# Exploring a nanobody's interface with LSm1

The target is U6 snRNA-associated Sm-like protein LSm1, from Hymenolepididae: MLSLGDVDPSLTNFPGSASLINDLGKRMLVKLRGHKCYIGYLRSIDQFGTILLSETCERIFVGEKYSDVRQGLIVIKGENIALIGEMVSSLQY

The starting binder is a 120-residue nanobody: QVQLQESGGGLVQAGGSLRLSCAASGSTGSIIYFGWYRQAPGKEREQVAGILSGSTTDYADSVKGRFTISRDNDTVYLQMNSLKPEDTAVYYCAAVTANPGSAGSSSDYWGQGTQVTVSS

A model of the two together, with the target as the first chain:
Amino acid sequence: MLSLGDVDPSLTNFPGSASLINDLGKRMLVKLRGHKCYIGYLRSIDQFGTILLSETCERIFVGEKYSDVRQGLIVIKGENIALIGEMVSSLQY
Amino acid sequence: QVQLQESGGGLVQAGGSLRLSCAASGSTGSIIYFGWYRQAPGKEREQVAGILSGSTTDYADSVKGRFTISRDNDTVYLQMNSLKPEDTAVYYCAAVTANPGSAGSSSDYWGQGTQVTVSS
């Protein structure tokens, strides 16, 4: 169960293209306002916060479990991003 | 549905130039990203260059200053200058469409590839 509740609305004015430049090449988790969740490598970000992910999977939650569905290249408009952060694989016991 | 066709590959000597083209056809109005990718034998496919939203360009470090991506409507180009033997690979064009509406979904499409061979 995802217990995080609603995503902070302050992300709707995402100034984040400058802050995300340091994350280029990293594996990122991106949660959309429609509750879809993507995991992929951040390859590009434009001035409006639109991002390109590569080798992307959609993570679909069913109860406490999830399944990953390969998507390939995915473009996500910044207005649809609720949460974005780096995946750190060494912390995934 | 989008179909991509690459052209312009071939054999060239080190230091030479090639210009790759990728023509998109079909339902092309929603393409928001074009990219060039390459794969050498025994290696994983890697991004070479991309153009997002018609204006934001990105390049692999290994090609910066030598390669230039550009887009003219439904055709994307890769100008490759100062070619090195290490650039030998099959080059693939990719496109990503953004579907309309609030779903935020997109689809990717790939060409068949064009061979670039750089001899020393």

The site lies mostly on the target's strands, where hydrophobic L52, L73 and V75 join polar S44, D46 and T50. The nanobody meets it with its binding loops, CDR1, CDR2 and CDR3, and part of its framework. Numbering is sequential along each chain and follows no antibody scheme.

Every structure and binding effect here is a computational prediction rather than a measurement. Each step modifies the working design, the best so far, and is compared with it. Substitutions carry forward only where stated.

## Step 1: T56Q and D58W

Q: Would T56Q with D58W likely compromise the binder's hold?

A: Yes, the predicted loss is large. Binder T56 rests against target D46, and binder D58 hydrogen-bonds to target S44. With both CDR2 side chains enlarged, the nanobody has no reliable placement, possibly because of crowding.

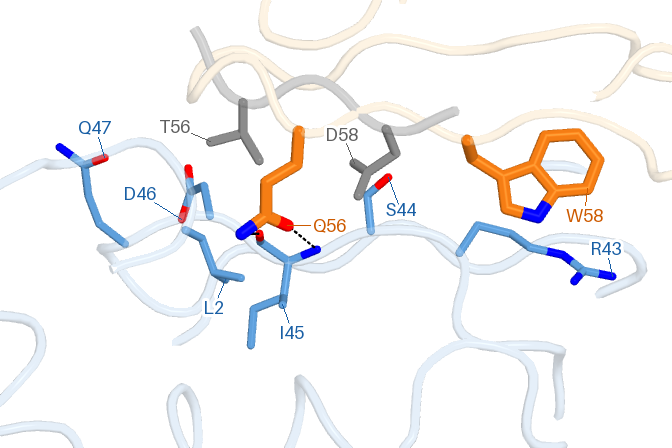
T56Q and D58W near target S44 and D46, with old side chains gray, new ones orange and target residues blue. These views use one predicted model apiece and draw its polar contacts as dashes; the text follows the consensus of the predictions, so the two can differ.

## Step 2: Y33V and V96F

Q: Do Y33V and V96F weaken or strengthen the grip?

A: They are predicted to weaken it greatly. Binder Y33 covers target L52, while binder V96 meets target L73 and V75. No convincing complex emerges, suggesting that this hydrophobic patch is selective about shape.

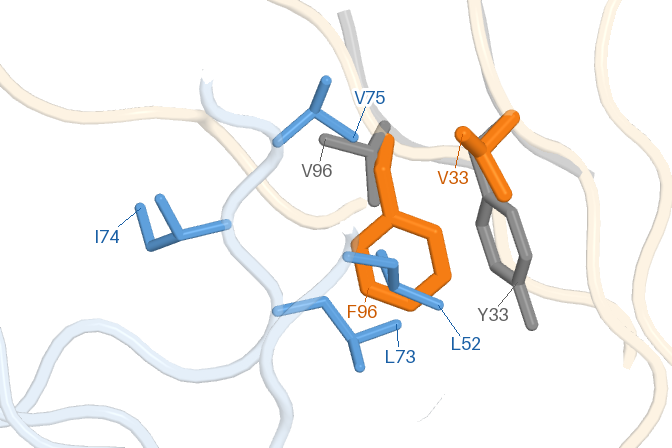
Y33V and V96F overlaid on the earlier pose, beside target L52, L73 and V75.

## Step 3: L52F and S106R

Q: Do L52F and S106R improve complementarity at the interface?

A: No, predicted binding is far worse. Binder L52 nestles among target S44, I45, D46 and T50, and binder S106 hydrogen-bonds to target V75's backbone. The bulkier replacements may not fit, though their placement is uncertain.

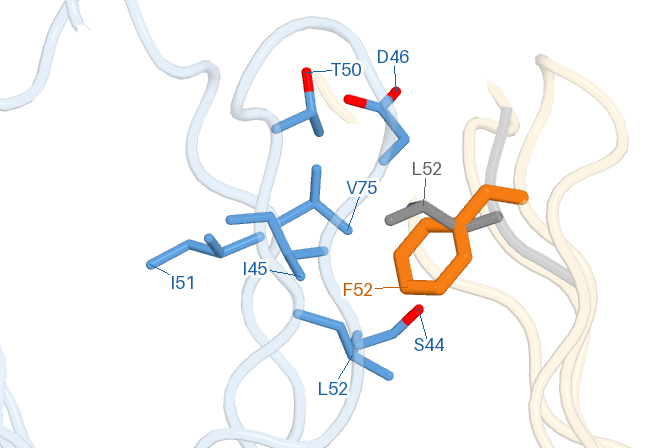
L52F overlaid on the earlier pose, among target S44, I45, D46 and T50.

## Step 4: S105D and D108I

Q: Are S105D and D108I likely to loosen the hold?

A: Yes, it probably loosens. Binder position 105 still only grazes the target. I108 keeps contact with target L73, but its hydrocarbon side chain cannot make aspartate's hydrogen bond to that backbone. Binder D58 also loses its bond to target S44, and binder W110 its contact with L73.

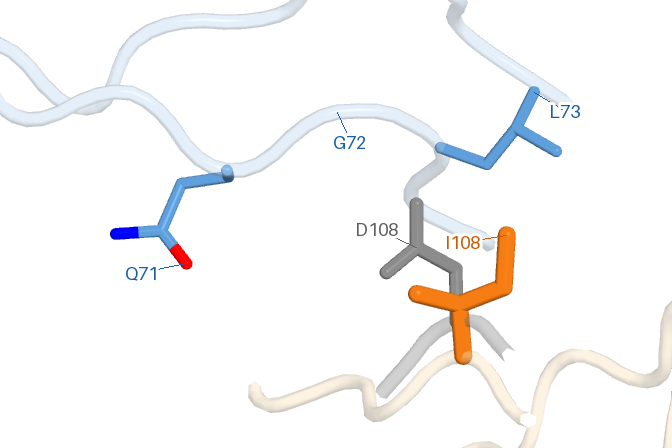
D108I beside target Q71, G72 and L73.

## Step 5: Y33F and D108Y

Q: Is the grip weaker or stronger with Y33F and D108Y?

A: Much weaker, by prediction. Y33F removes a hydroxyl from the ring touching target L52, and D108Y puts a large ring where aspartate bonds to target L73's backbone. Without a dependable structure, the cause stays open.

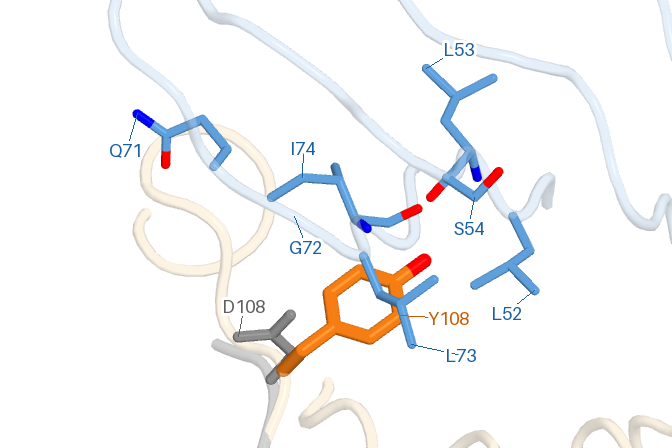
D108Y overlaid on the earlier pose, near target Q71, G72 and L73.

## Step 6: Y33R and S106P

Q: Do Y33R and S106P make a better fit?

A: No, computed binding falls sharply, and no clear arrangement emerges. Arginine brings charge to a position facing hydrophobic target L52. Proline lacks serine's ability to donate a hydrogen bond to target V75's backbone. Either could be costly.

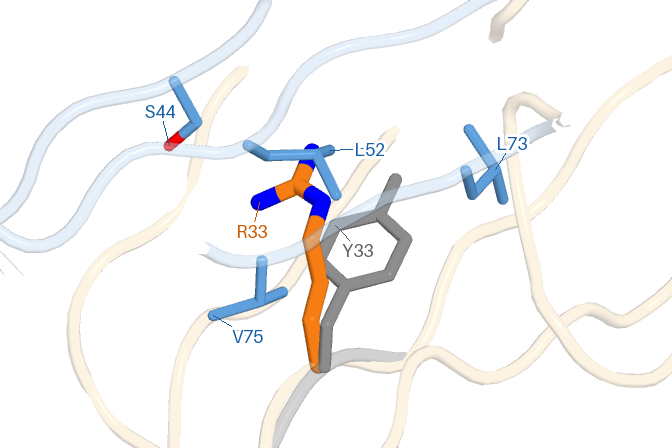
Y33R overlaid on the earlier pose, near target L52, L73 and V75.

## Step 7: T56I and D108Y

Q: Would T56I with D108Y undermine the hold?

A: Yes, the predicted hold suffers badly, leaving the pose uncertain. T56I removes a hydroxyl beside target D46, while tyrosine again replaces the aspartate bonded to target L73. Both D108Y variants fare poorly, which casts suspicion on that substitution without isolating it.

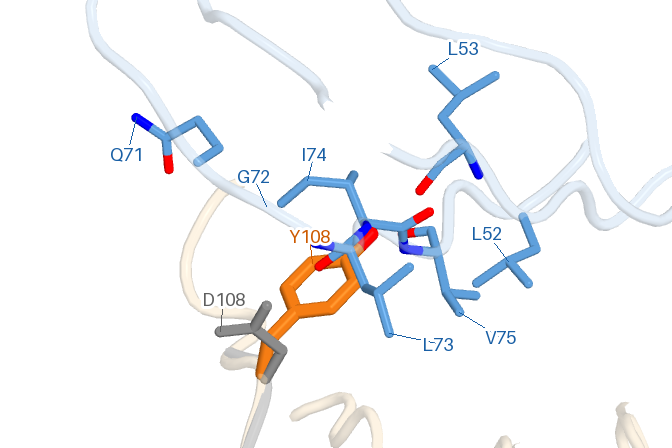
D108Y overlaid on the earlier pose, beside target G72, L73 and I74.

## Step 8: S105V and S106L

Q: Do S105V and S106L loosen or tighten the grip?

A: They are expected to loosen it severely. Binder S105 only brushes target K36, but S106 bonds to target V75's backbone. The variant cannot be placed reliably, perhaps because hydrophobic side chains poorly suit these polar partners.

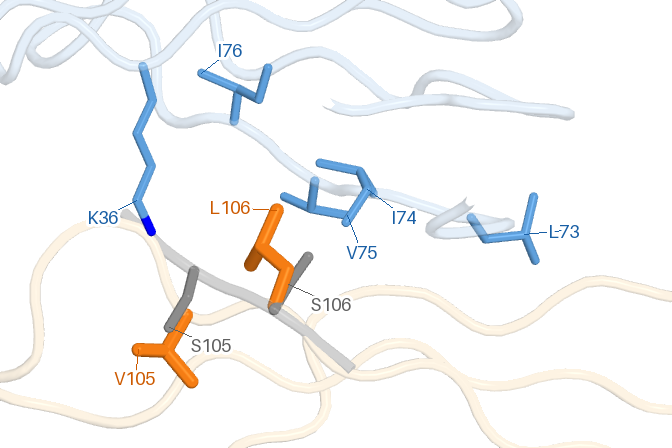
S105V and S106L overlaid on the earlier pose, near target K36 and V75.

## Step 9: G54S and D108E

Q: Do G54S and D108E improve complementarity?

A: Yes, predicted binding improves, and both join the working design. Binder position 54 has no steady target contact before or after. E108 keeps the hydrogen bond to target L73's backbone but no longer lies against that residue, and binder L52 gains contact with target I51. Glutamate's longer reach may suit the bond, or serine may steady CDR2.

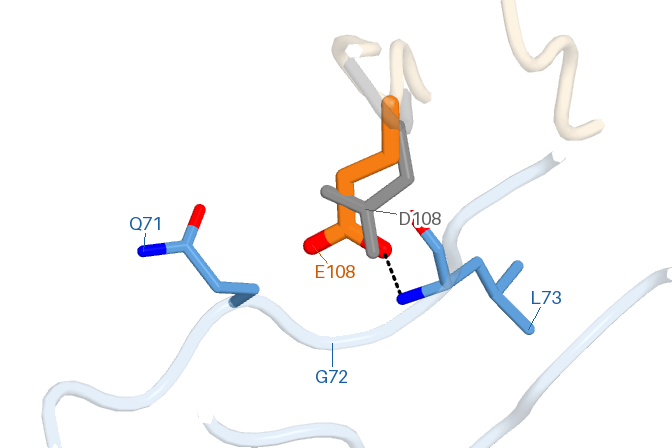
D108E beside target Q71, G72 and L73.

## Step 10: A103P and S105I

Q: Would A103P and S105I likely compromise the hold?

A: Yes, the modelled hold weakens. Binder position 103 remains at the fringe, while position 105 goes from grazing target Y38 to leaning on target K36. Binder L52 loses target I51, so the new CDR3 contact may come at a cost elsewhere.

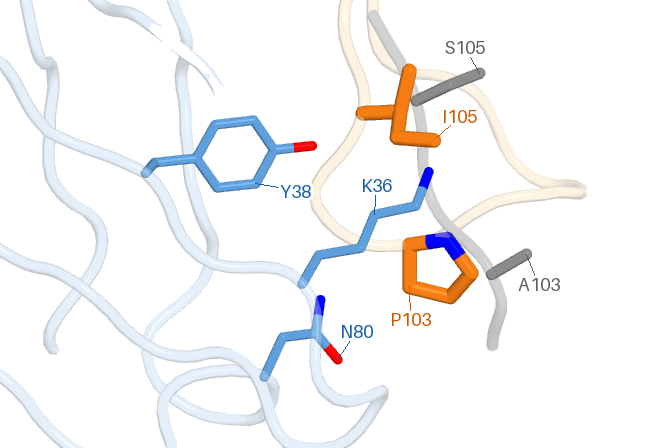
A103P and S105I near target K36, Y38 and N80, with the old binder overlaid on the new pose.

## Step 11: I32L and D58T

Q: Do I32L and D58T weaken or strengthen the grip?

A: They are predicted to strengthen it, and both enter the working design. Binder L32 keeps target V75 and also reaches K77, perhaps because leucine branches farther from the backbone. Binder T58 gives up the hydrogen bond to target S44 and only skims R43 and S44. That bond appears dispensable here, though neither substitution can take sole credit.

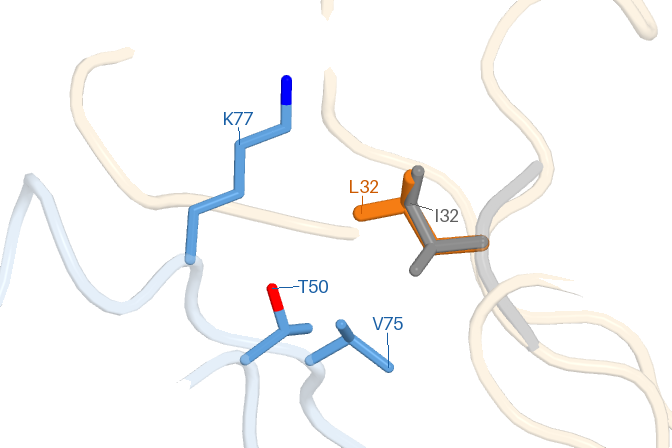
I32L beside target T50, V75 and K77.

## Step 12: F34M and G104A

Q: Do F34M and G104A help the surfaces match?

A: No, predicted binding worsens. Binder position 34 makes no lasting target contact either way, while A104 settles against target Y38. Binder A103 and S105 gain backbone hydrogen bonds to target N80 and V75, respectively, but binder S106 loses its bond to V75. That loss, or a change within the nanobody, may outweigh the gains.

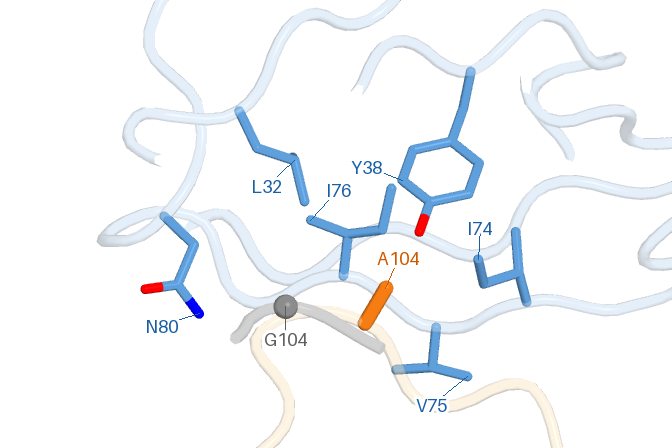
G104A near target Y38, V75 and N80.

## Step 13: L52R and T58N

Q: Are L52R and T58N likely to erode the hold?

A: Yes, the predicted damage is severe, with no trustworthy pose. Binder T58 is peripheral, but binder L52 now touches target S44, I45, T50, I51 and V75. A long, charged arginine plausibly suits that partly hydrophobic surface poorly.

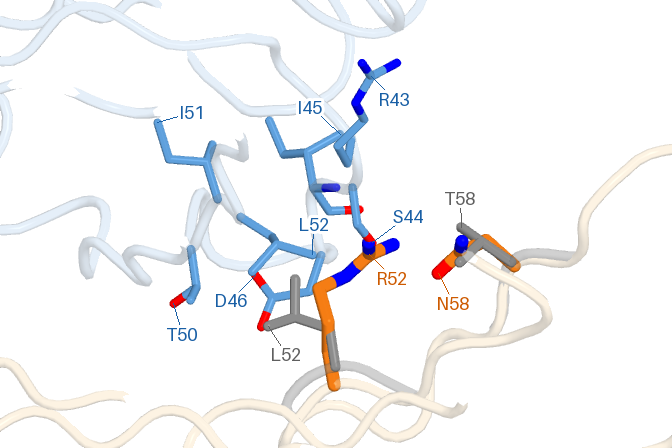
L52R and T58N overlaid on the earlier pose, near target R43, S44, I45 and I51.

## Step 14: Y33V and S105Y

Q: Which way do Y33V and S105Y move the grip?

A: Toward much weaker predicted binding. Valine removes the ring covering target L52, and tyrosine replaces a serine that now hydrogen-bonds to target K36. Either could matter, but the new contacts cannot be established.

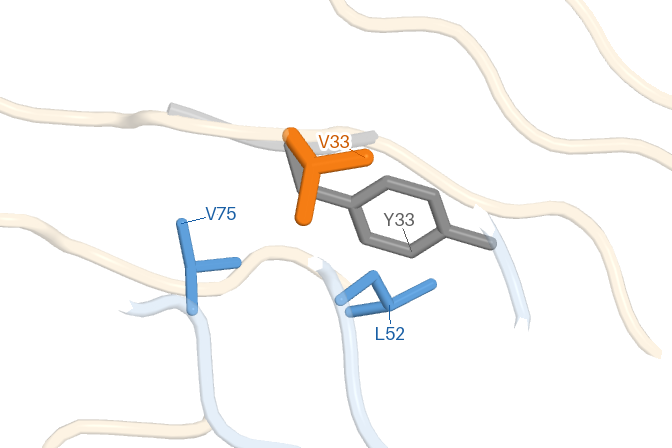
Y33V overlaid on the earlier pose, beside target L52 and V75.

## Step 15: L52I and S106Q

Q: Do L52I and S106Q improve the fit?

A: No, computed binding worsens. Binder I52 retains most of leucine's neighbors but loses target V75, while binder Q106 preserves the bond to V75's backbone. The pose shifts: binder Q47 gains a bond to target R43's backbone, and binder Y37 leaves target L73. Even conservative changes can apparently unsettle this interface.

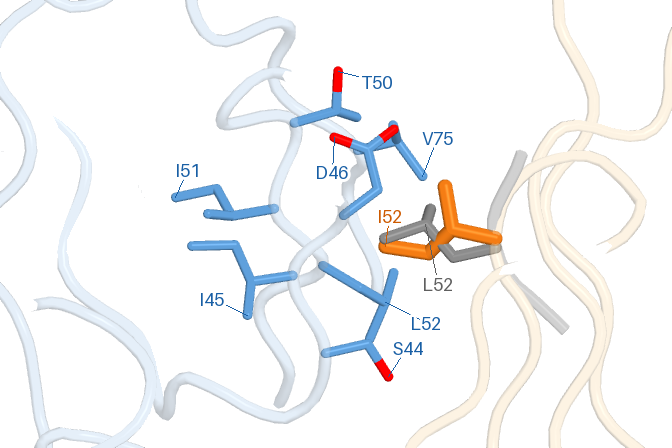
L52I among target I45, T50, I51 and V75.

## Step 16: S53N and V96W

Q: Would S53N with V96W compromise the hold?

A: Yes, it is predicted to weaken greatly. Binder N53 still hydrogen-bonds to target D46 but sits less snugly. W96 bonds to target L73's backbone yet loses valine's contacts with I74 and V75. The nanobody shifts, possibly to accommodate tryptophan, and binder Y37, L52 and T56 lose contacts too.

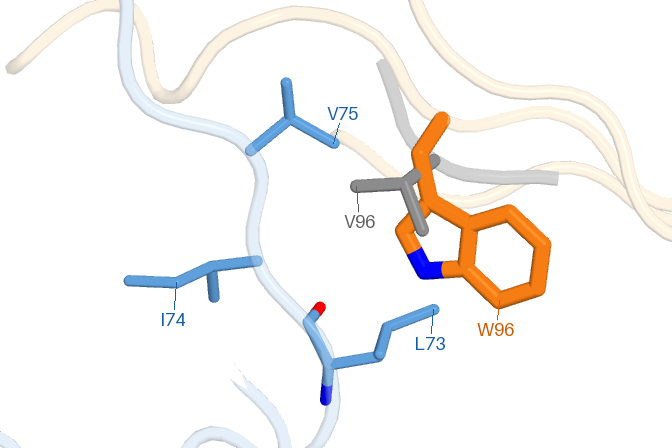
V96W beside target L73, I74 and V75.

## Step 17: V96F and E108F

Q: Do V96F and E108F weaken or strengthen the grip?

A: The modelled grip is far weaker. The nanobody adopts a different pose, with F96 against target V75 and K77, away from L73 and I74. Binder F108 also meets V75, and glutamate's bond to L73 disappears. Aromatic bulk seems a poor exchange for the original fit.

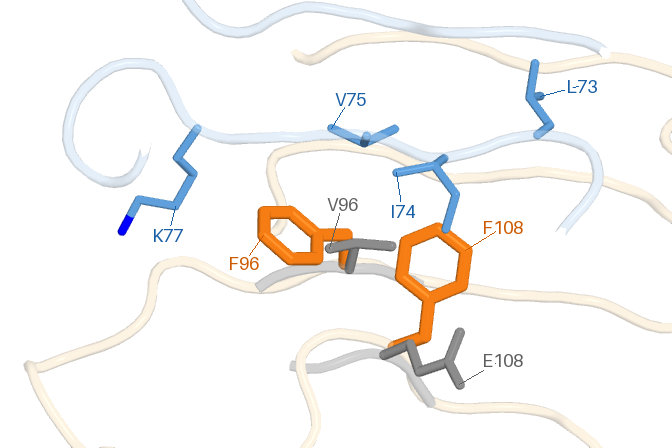
V96F and E108F near target L73, V75 and K77, with the old binder overlaid on the new pose.

## Step 18: L52S and E108M

Q: Is complementarity better with L52S and E108M?

A: No, predicted binding drops steeply, and the complex is poorly defined. Serine is probably too small to span target I45, I51 and V75, and methionine cannot reproduce glutamate's hydrogen bond to target L73.

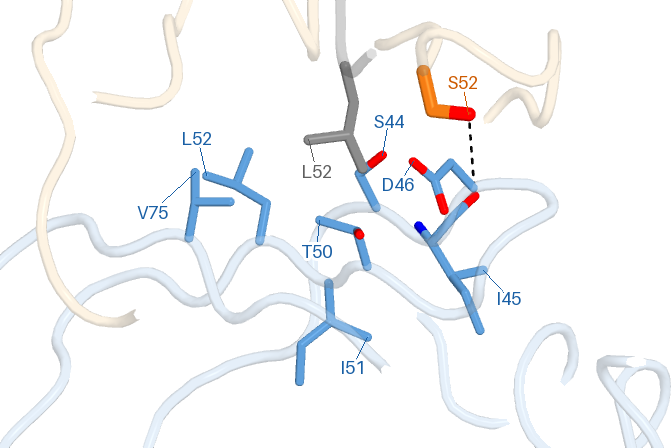
L52S overlaid on the earlier pose, among target I45, I51 and V75.

## Step 19: L32S and T56Y

Q: Would L32S and T56Y likely loosen the hold?

A: Yes, by a large predicted margin. Binder S32 keeps target V75 but loses K77. Binder Y56 stays against target D46 and adds hydrogen bonds to target Q47, while binder A98 gains V75. These contacts do not readily explain the drop, though losing leucine's hydrophobic surface may contribute.

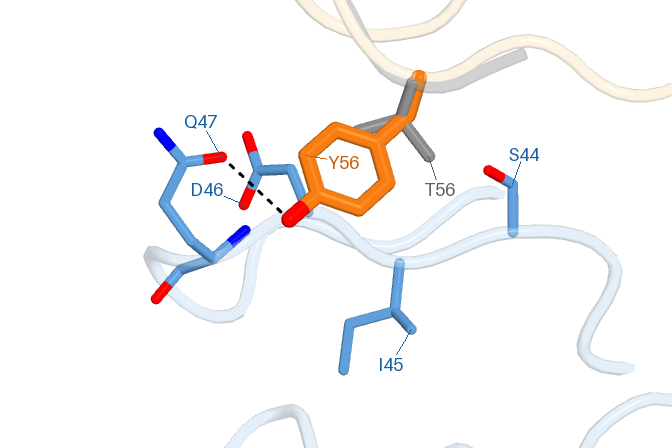
T56Y beside target D46 and Q47.

## What this target wants from a binder

The best design comes from step 11 and carries I32L, G54S, D58T and D108E. Its predicted binding is far better than the starting design's, and its interface is modelled with confidence.

Its sequence is: QVQLQESGGGLVQAGGSLRLSCAASGSTGSILYFGWYRQAPGKEREQVAGILSSSTTTYADSVKGRFTISRDNDTVYLQMNSLKPEDTAVYYCAAVTANPGSAGSSSEYWGQGTQVTVSS

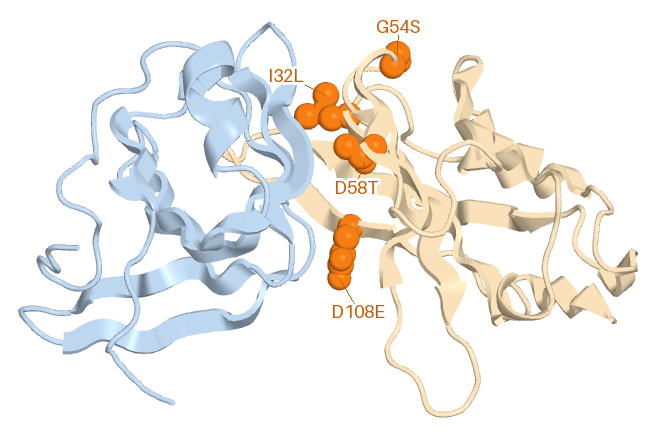
The final complex, with the target pale blue, the binder pale orange and side chains that differ from the start as orange spheres.

The predictions favor a closely fitted hydrophobic center. Binder L32, L52 and V96 gather around target V75, binder Y33 covers target L52, and framework Y37 and W110 join V96 on target L73. That suggests leucine at binder positions 32 and 52, compact valine at 96 and tyrosine at 33. Positions 37 and 110 are untested.

Around that center, the predictions favor polar side chains. Binder S53 and T56 meet target D46, and binder S105 bonds to target K36. Binder S106 and E108 bond to the target backbone at V75 and L73, pointing to a small hydroxyl-bearing residue at 106 and an acid at 108.

They disfavor designs that put aromatics at binder position 96, put hydrophobic or aromatic residues at 108, or replace binder Y33, L52, T56, S105 or S106. Because every step pairs substitutions, these preferences remain inferences. Several variants gain contacts and still fare worse, so the predictions favor preserving the central fit and its backbone hydrogen bonds over adding bulk.